Designing a helical minibinder against the thioesterase PaaI

A patch of strands and loops that mixes greasy side chains with hydroxyl groups and arginines poses an awkward chemical problem: a binder must cover the nonpolar surface while compensating any polar group it takes away from water. The site studied here, on the bacterial hydroxyphenylacetyl-CoA thioesterase PaaI, was such a patch. Nothing was measured in the lab, and every structure and outcome below was computed.

Target sequence: MTDPHAPDDALATAAGDALYARDRTAHHLGIRLDAIAPGYARMSLTVQEWMLQGHDMCHGGIMFALADTAMAFASNSRGTSHVALNANIDFLRPAFAGETLVAEAREGNRTRRTGMYDVSIVNAAGETVCHFRGRTYGTGAPVIRDETT

Starting binder, 74 residues: QTYEELKRKYRRQAEKAAEAYAKELGIPEEQAKKEHYYVARVAFREGGEDQLLNFLKELVRDVLGEEAYAALFL

The two are predicted to dock like this:
């Protein structure tokens, strides 16, 4: 045994890979898993033309989906399934087609079954596009599923 | 088994788990009941009856203590 925290990092990677492999919404929206660690996830999305709402900017629902997905990965990074309990988002800047948005979710507080996460979405210039805050609750189920028949 | 069948089977346990949920989160019991049912249903979808039962057990035991746990599950 060399580093008592190495299993936590390996677990986060395995949990993220497992969750991403079955996340059909992330794949359809083009959300990418860029990094994951215990209580942390970085995810990105490039705004596509069809994501534009009636004022020609990225729909707030798309940005919400990006932030929510980042929270899902951060909260599940410790291997136990967590689901969103509630969330709020502040829209601070518009985003447009062709822009790459990066969401970083960071765990604020975690009890055995609850989690609190702050998610910032930034553009290529480093400007904050959204702040998202959410709470999660654990089901007790493993994120990494057994292969059974 | 359907979730609705299990909901009836474990009604007493689920009601106590909702009380534990409210206490843990510091929220009104009516809100806790709604939220608890949502999370319980997710637990069932993830791992069936066993996962649902584990969810109820752990919540009651951790928040309401060993006496409440023993009365409902042992």
């Amino acid at each position: 045994m060399t580093d008592p925290h190495a299993p936590d990092d390996a677990l986060a990677t395995a949990a993220g890979d497992a969750l991403y492999a079955r996340d059909r919404t992330a794949h359809h929206l083009g959300i990418r898993l860029d990094a994951i660690a215990p209580g942390y996830a970085r995810m990105s999305l490039t705004v596509q033309e069809w994501m534009l709402q009636g004022h020609d900017m990225c729909h707030g629902g798309i940005m919400f989906a990006l932030a929510d997905t980042a929270m899902a990965f951060a909260s599940n990074s410790r291997g136990t399934s967590h689901v969103a309990l509630n969330a709020n988002i502040d829209f601070l800047r518009p985003a447009f087609a062709g822009e790459t948005l990066v969401a970083e979710a960071r765990e604020g507080n975690r009890t055995r079954r609850t989690g609190m996460y702050d998610v910032s979405i930034v553009n290529a210039a480093g400007e904050t596009v959204c702040h998202f805050r959410g709470r999660t609750y654990g089901t007790g189920a493993p994120v990494i599923r057994d292969e059974t028949t | 088994q359907t979730y609705e069948e299990l909901k009836r089977k474990y009604r007493r346990q689920a009601e106590k788990a909702a009380e534990a949920y409210a206490k843990e989160l510091g929220i009104p019991e009516e809100q806790a009941k709604k939220e608890h049912y949502y999370v319980a249903r997710v637990a069932f979808r993830e791992g069936g009856e066993d996962q649902l039962l584990n969810f109820l057990k752990e919540l009651v035991r951790d928040v309401l203590g060993e006496e409440a746990y023993a009365a409902l599950f042992l």

The target's strands presented Val83, Leu85, Thr114, Arg135 and Tyr137, while its loops supplied Ser81, Arg112, Arg113, Thr139 and Ala141. The binder approached with Tyr21, Glu24 and Leu25 on helix 1, Val39, Val42 and Glu46 on helix 2, and Gln51, Phe55, Leu59 and Asp62 on helix 3. Each variant was built on the running best and compared with it. Swaps always refer to the binder.

1. Bearing the L25Y/E46D/E58K substitutions, the binder was predicted to bind far less strongly. Leu25 had rested against the target's Tyr137, Glu46 had hydrogen-bonded to its Ser81 and Thr139, and Glu58 had grazed its Arg113. No reliable complex emerged, so added bulk, a shortened acid and a reversed charge all remained suspects.

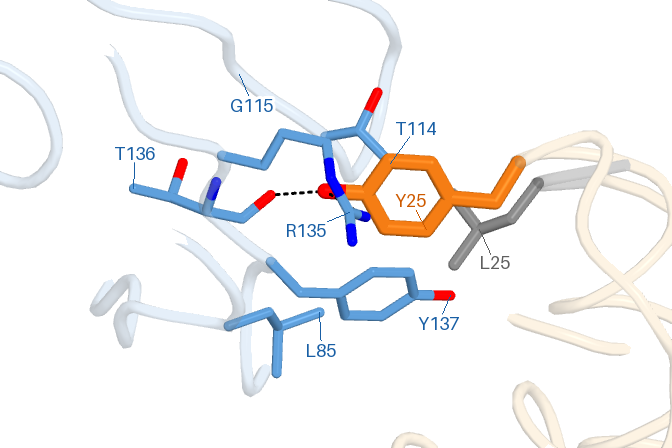
L25Y near the target's Leu85, Thr114, Arg135 and Tyr137, with the old side chain gray, the new one orange and target residues blue. Dashes in these pictures mark polar contacts in a single prediction; the text goes by what most predictions agree on, which may be fewer bonds.

2. Variant A43H/V63Y behaved in the model as a compromised binder. His43 reached the backbone of the target's Thr139, which alanine had only brushed, while Tyr63 stayed marginal. Despite some new contacts elsewhere, Glu24 lost its bonds to the target's Arg113 and Tyr137, and Leu25 left Tyr137. Those losses probably outweighed the gains.

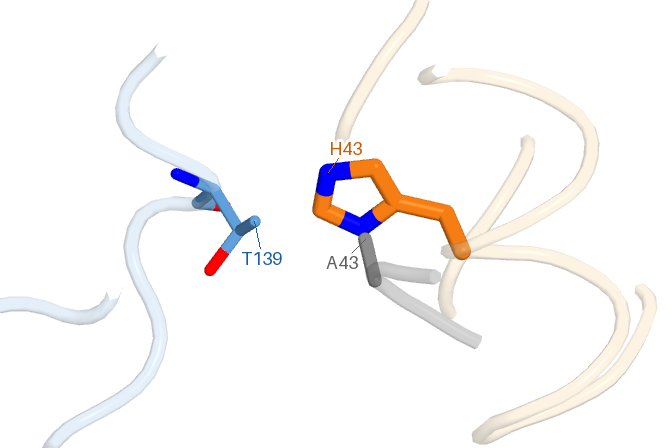
A43H beside the target's Thr139.

3. Swapping in L25P/E35Q/E58D left a weaker predicted binder. Gln35 gained a hydrogen bond to the backbone of the target's Leu85, and Asp58 paired with its Arg112 and Arg113. However, Pro25 gave up the target's Tyr137, and Glu24 again lost its polar partners. Proline lacks a backbone NH and may have distorted helix 1.

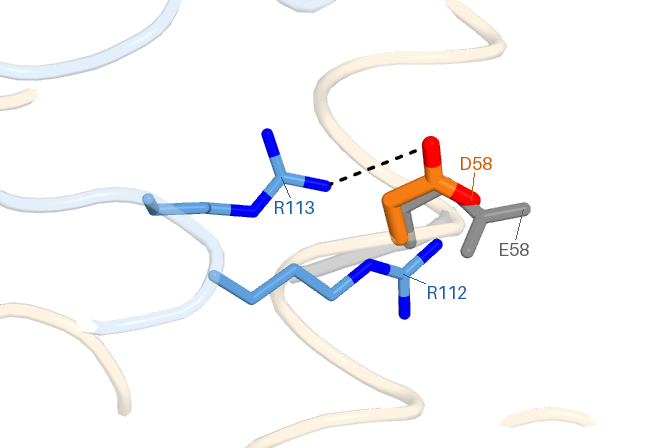
E58D with the target's Arg112 and Arg113.

4. The computed verdict on Y38I/A43R was much worsened binding. These helix 2 positions had only skimmed the target, Tyr38 at Val83 and Ala84, and Ala43 at Thr139. The variant could not be placed with confidence. A long arginine may have crowded the interface, but its effect was inseparable from losing the ring at 38.

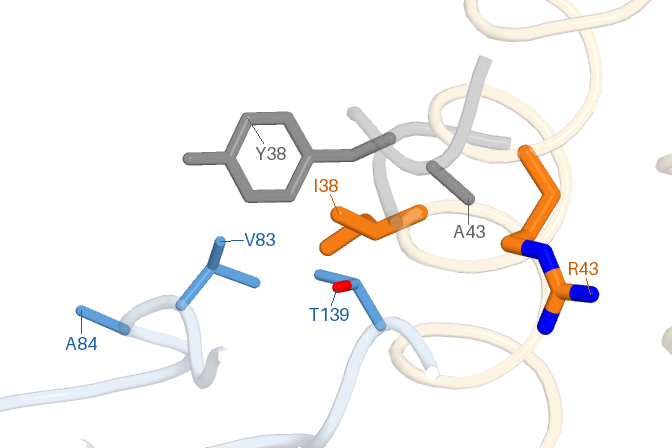
Y38I/A43R near the target's Val83, Ala84 and Thr139.

5. With Y21L/Q51E, the binder was expected to hold the target less strongly. Tyr21 had leaned on the target's Tyr137, and Gln51 had hydrogen-bonded to the backbone of its Thr139. The new arrangement was uncertain. Leucine offers no aromatic face, and glutamate cannot donate a hydrogen bond as glutamine can, so either swap might have been costly.

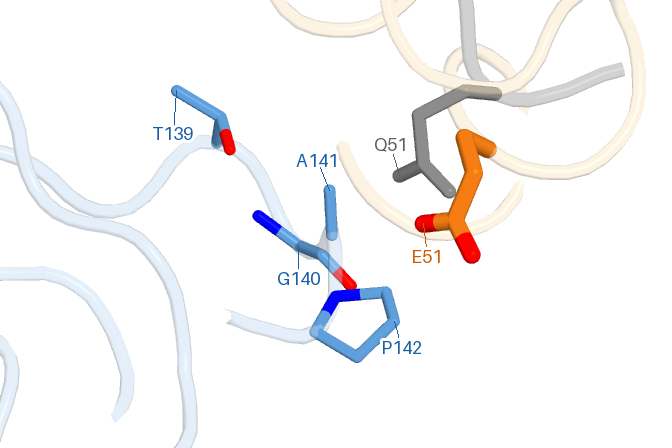
Q51E beside the target's Thr139, Gly140 and Ala141.

6. Variant V63K was modelled as equivalent to the running best and was not kept. Val63 had hardly reached the target's Arg113, and lysine now put a like charge nearby. At this edge of the interface, water and side-chain flexibility presumably softened the repulsion.

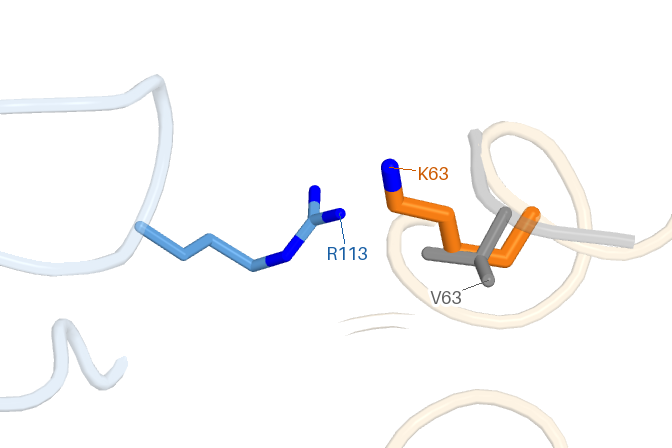
V63K near the target's Arg113.

7. Introducing E24L/E35F/Y38T made the binder a far weaker partner in the prediction, with no trustworthy placement. Leucine could reproduce neither Glu24's salt bridge to the target's Arg113 nor its hydrogen bond to Tyr137. Since Glu35 and Tyr38 had made only glancing contacts, position 24 was the likeliest cause, though it was not isolated.

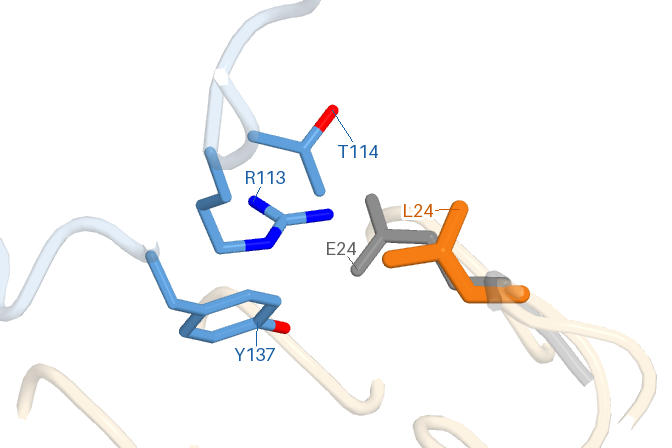
E24L near the target's Arg113, Thr114 and Tyr137, with the variant laid onto the earlier design's pose.

8. For A22Q, the predicted verdict was improved binding, and this variant became the running best. Neither alanine nor glutamine at this helix 1 position touched the target consistently, so contacts there did not explain the gain. An indirect effect on how the helices sat was possible.

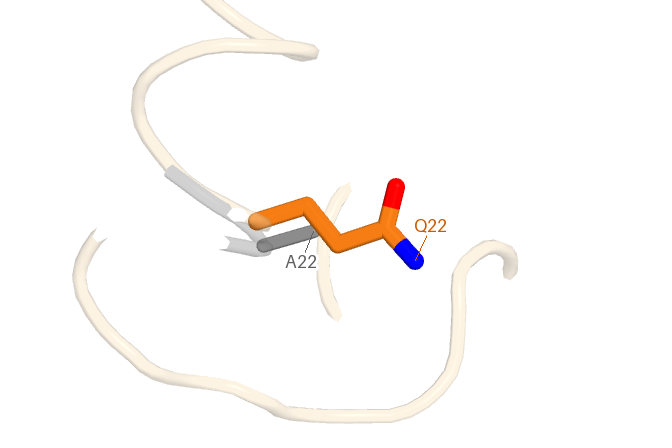
A22Q, with no target residue close enough to be drawn.

9. Carrying E46K/Q51R/E58W, the binder was computed to bind much less strongly, and no dependable complex formed. The swaps replaced Glu46 and Gln51, which had hydrogen-bonded around the target's Thr139, and Glu58, which in the running best paired with its Arg112. Trading acids for positive charge and bulk plausibly suited this arginine-bearing surface poorly.

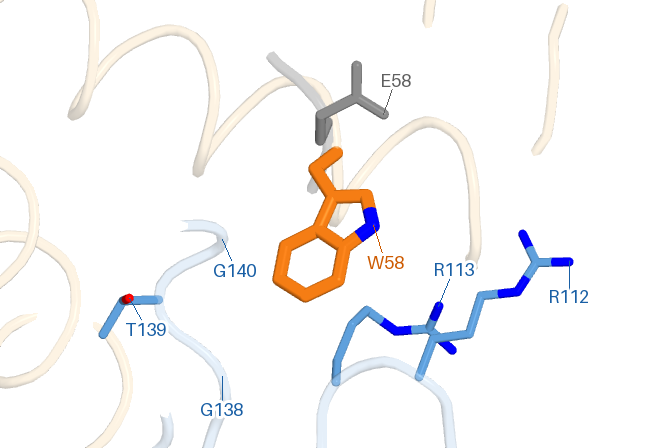
E58W near the target's Arg112, Arg113 and Thr139.

10. Variant E46M/D62N behaved as a severely compromised binder in the model. Methionine could not stand in for Glu46's hydrogen bonds to the target's Ser81 and Thr139. Asparagine kept the shape of Asp62 but not the charge that paired with the target's Arg112 and Arg113. With no credible placement to inspect, either loss might have been responsible.

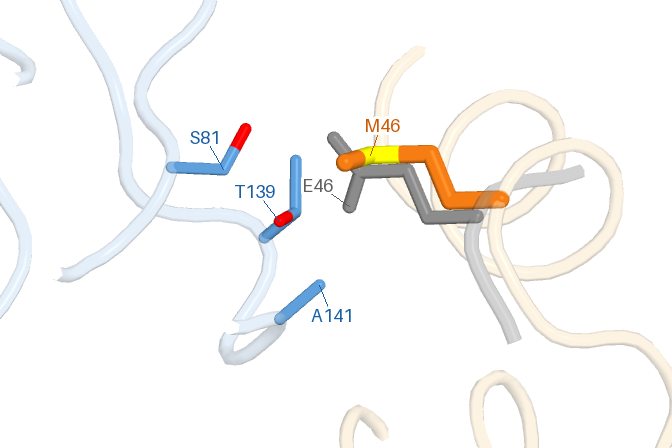
E46M beside the target's Ser81, Thr139 and Ala141.

11. Swapping in E58D alone left the binder about as good in the prediction, and it was not retained. The shorter acid lost the salt bridge to the target's Arg112 and merely grazed Arg113, while the binder's Tyr38 slipped off the target's Val83. That salt bridge therefore seemed dispensable.

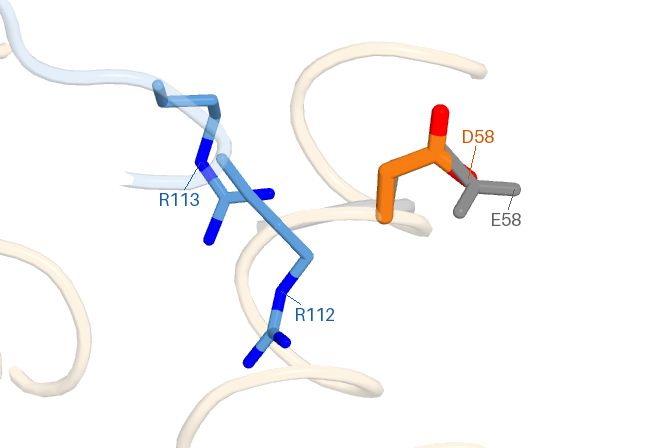
E58D next to the target's Arg112 and Arg113.

12. The modelled verdict on D62Y was sharply worsened binding. Asp62 had lain against the target's Arg113 and formed salt bridges with it and Arg112, whereas the tyrosine variant found no convincing position. This lone swap showed the predictions' sensitivity to position 62, probably through lost charge, although the ring's bulk may also have mattered.

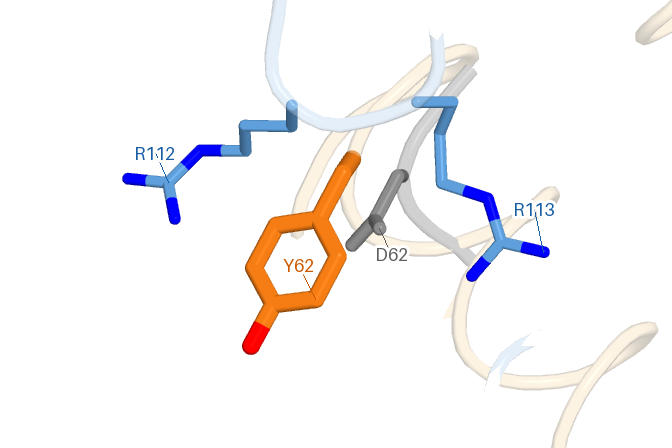
D62Y facing the target's Arg112 and Arg113.

13. Bearing H36F/Y38F/E58D, the binder was predicted to bind more strongly, and all three swaps entered the running best. Phe36, like histidine, made no lasting target contact. Phe38 covered the target's Val83 and Leu85 as tyrosine had, without a hydroxyl beside those nonpolar groups. Asp58 now engaged the target's Arg113 as well as Arg112. Since E58D alone had been neutral, the gain probably involved the phenylalanines or the combination.

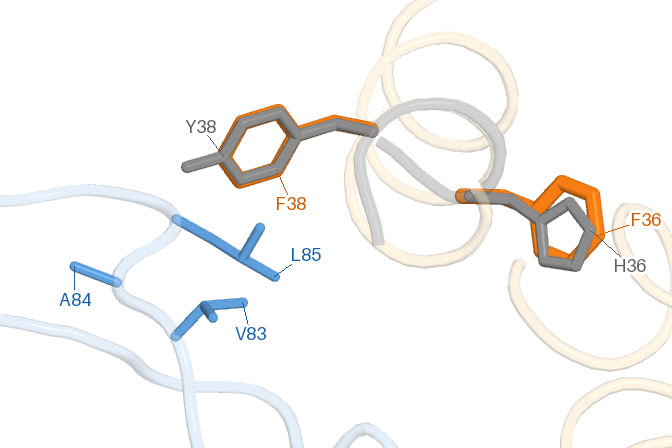
Y38F/H36F, shown with the target's Val83, Ala84 and Leu85.

14. Variant E24M/L59D came out as a poorer predicted binder. Met24 touched the target's Tyr137 but surrendered glutamate's hydrogen bond to it and the salt bridge to Arg113. Asp59 hydrogen-bonded to Tyr137 instead of lying against Arg113 as leucine had, and the binder's Asp62 lost close packing with the target's arginines. The new contacts apparently did not repay these losses.

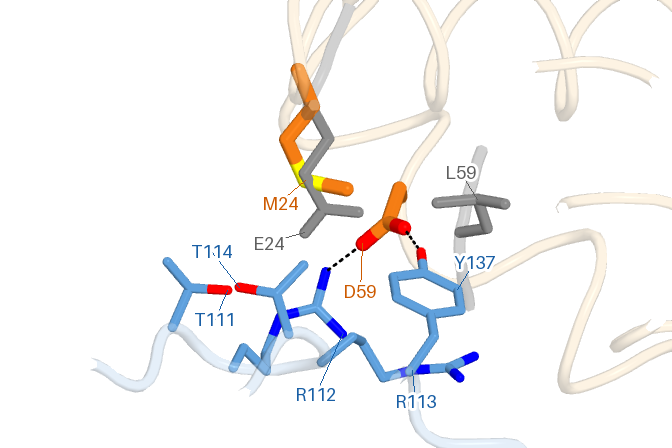
E24M/L59D among the target's Arg112, Arg113, Thr114 and Tyr137.

15. Swapping in L25M/V42I was expected to give an equally good binder, so the running best stood. Met25 kept leucine's contact with the target's Tyr137 and extended to Thr114, while Ile42 met the target's Val83 and Thr139 just as valine had. Both positions seemed to tolerate a modest nonpolar change.

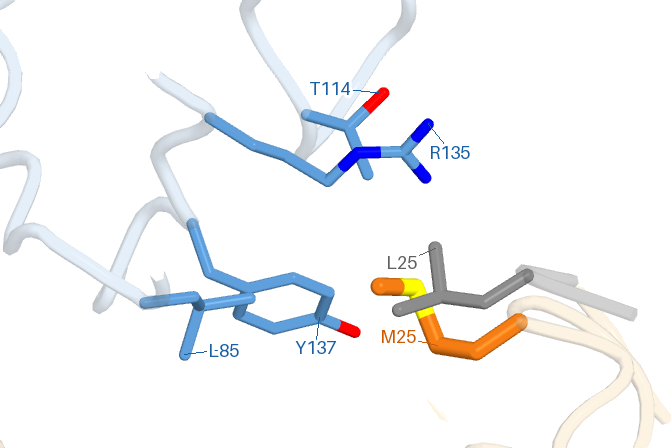
L25M near the target's Leu85, Thr114, Arg135 and Tyr137.

16. For E24L/V42I, the computed verdict was greatly worsened binding. Ile42 again preserved valine's contacts, but Leu24 only rested on the target's Tyr137, without glutamate's polar bonds. The target's Arg113 also lost its contacts with the binder's Leu59 and Asp62. Because V42I had just been tolerated, E24L was the probable cause, suggesting that Glu24 helped hold Arg113 in place for helix 3.

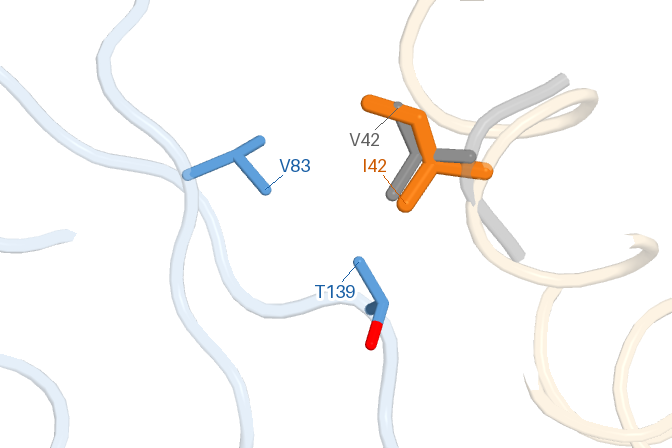
V42I between the target's Val83 and Thr139.

17. With L25R/E35F, the binder was modelled as binding far less strongly and had no reliable placement. Leu25 had contacted the target's Tyr137, and Glu35 by now formed a salt bridge with its Arg135. The swaps removed that acid and introduced a positive charge near the same arginine, a plausible double penalty.

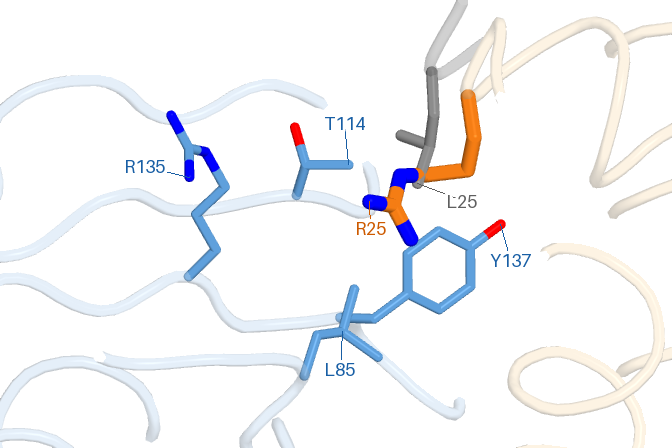
L25R near the target's Thr114, Arg135 and Tyr137.

18. Variant Y21F/L25Q behaved as an improved binder in the prediction and became the running best. Phe21 kept an aromatic ring against the target's Tyr137. Gln25 also retained contact with Tyr137, and its neutral amide added hydrogen bonds to the target's Thr114 and Arg135, which leucine could not make. Elsewhere, the binder's Glu24 settled against Tyr137 and its Leu59 left Arg113. The new hydrogen bonds were an attractive explanation, but neither swap was tested alone.

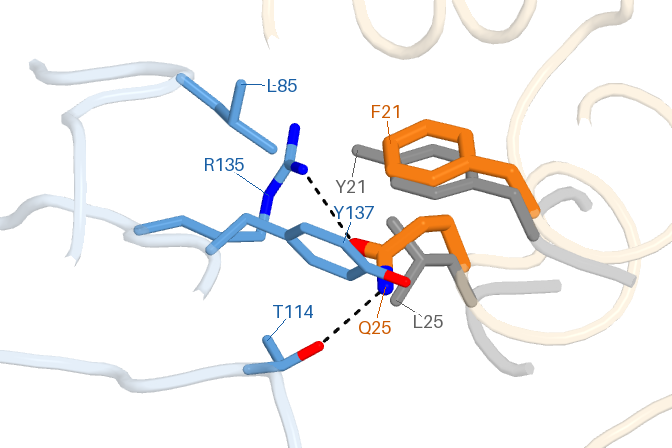
L25Q/Y21F with the target's Leu85, Thr114, Arg135 and Tyr137.

19. Swapping in E35H/F55Y left a much weaker predicted binder. His35 stayed against the target's Leu85 but lost glutamate's salt bridge to Arg135. Tyr55 only grazed the target's Tyr137 and Thr139, where phenylalanine had sat closely. The extra hydroxyl may have fitted badly, though the lost charge could equally have contributed.

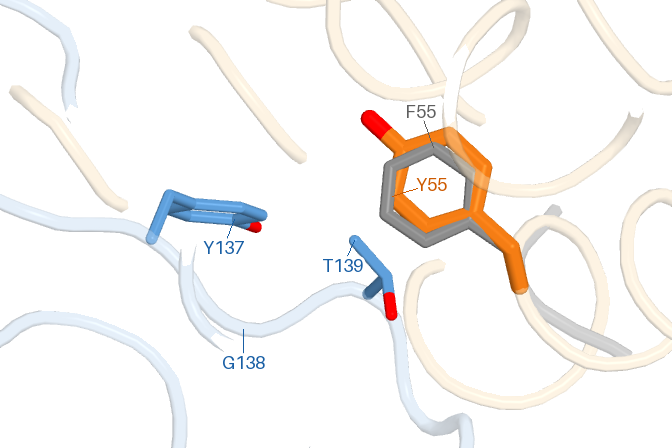
F55Y beside the target's Tyr137, Gly138 and Thr139.

The overall best was variant 18, which carried Y21F/A22Q/L25Q/H36F/Y38F/E58D relative to the start. It had a confidently modelled interface and was predicted to bind far better than the starting design.

Final binder: QTYEELKRKYRRQAEKAAEAFQKEQGIPEEQAKKEFYFVARVAFREGGEDQLLNFLKDLVRDVLGEEAYAALFL

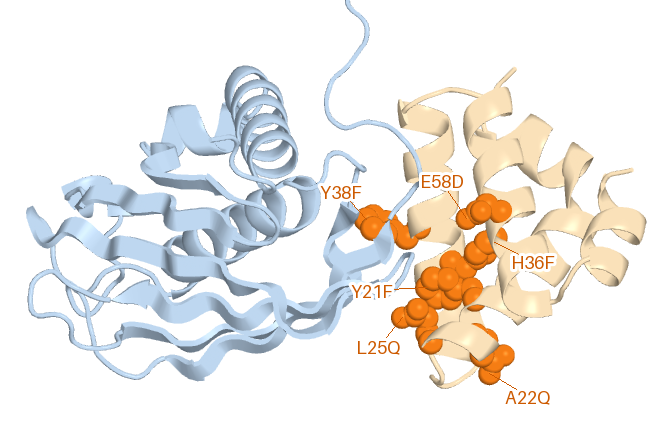
The final complex, with the target pale blue, the binder pale orange and side chains that differ from the start as orange spheres.

The predictions favored a nonpolar center bordered by well-matched polar groups. The binder's Phe21, Val39 and Phe55 surrounded the target's Tyr137, while Phe38 and Val42 covered the target's Val83, Leu85 and Thr139 between them. At the border, they favored Glu24 for the target's Arg113 and Tyr137, and Asp62 for its Arg112 and Arg113, with Asp58 in a more forgiving supporting role. The best design also paired Glu35 with the target's Arg135, offered the neutral Gln25 to its Thr114 and Arg135, and held the Thr139 loop through Glu46 and Gln51. Gln22 helped for reasons the contacts left unexplained.

The predictions argued most clearly against nonpolar residues at binder position 24 and tyrosine at 62. More tentatively, since these swaps came in combinations, they disfavored replacing Glu35, Glu46 or Gln51, enlarging Ala43, adding a hydroxyl to Phe55, and placing proline, tyrosine or arginine at 25. New contacts tended not to pay when they came at the expense of the acids' hold on the target's Arg113.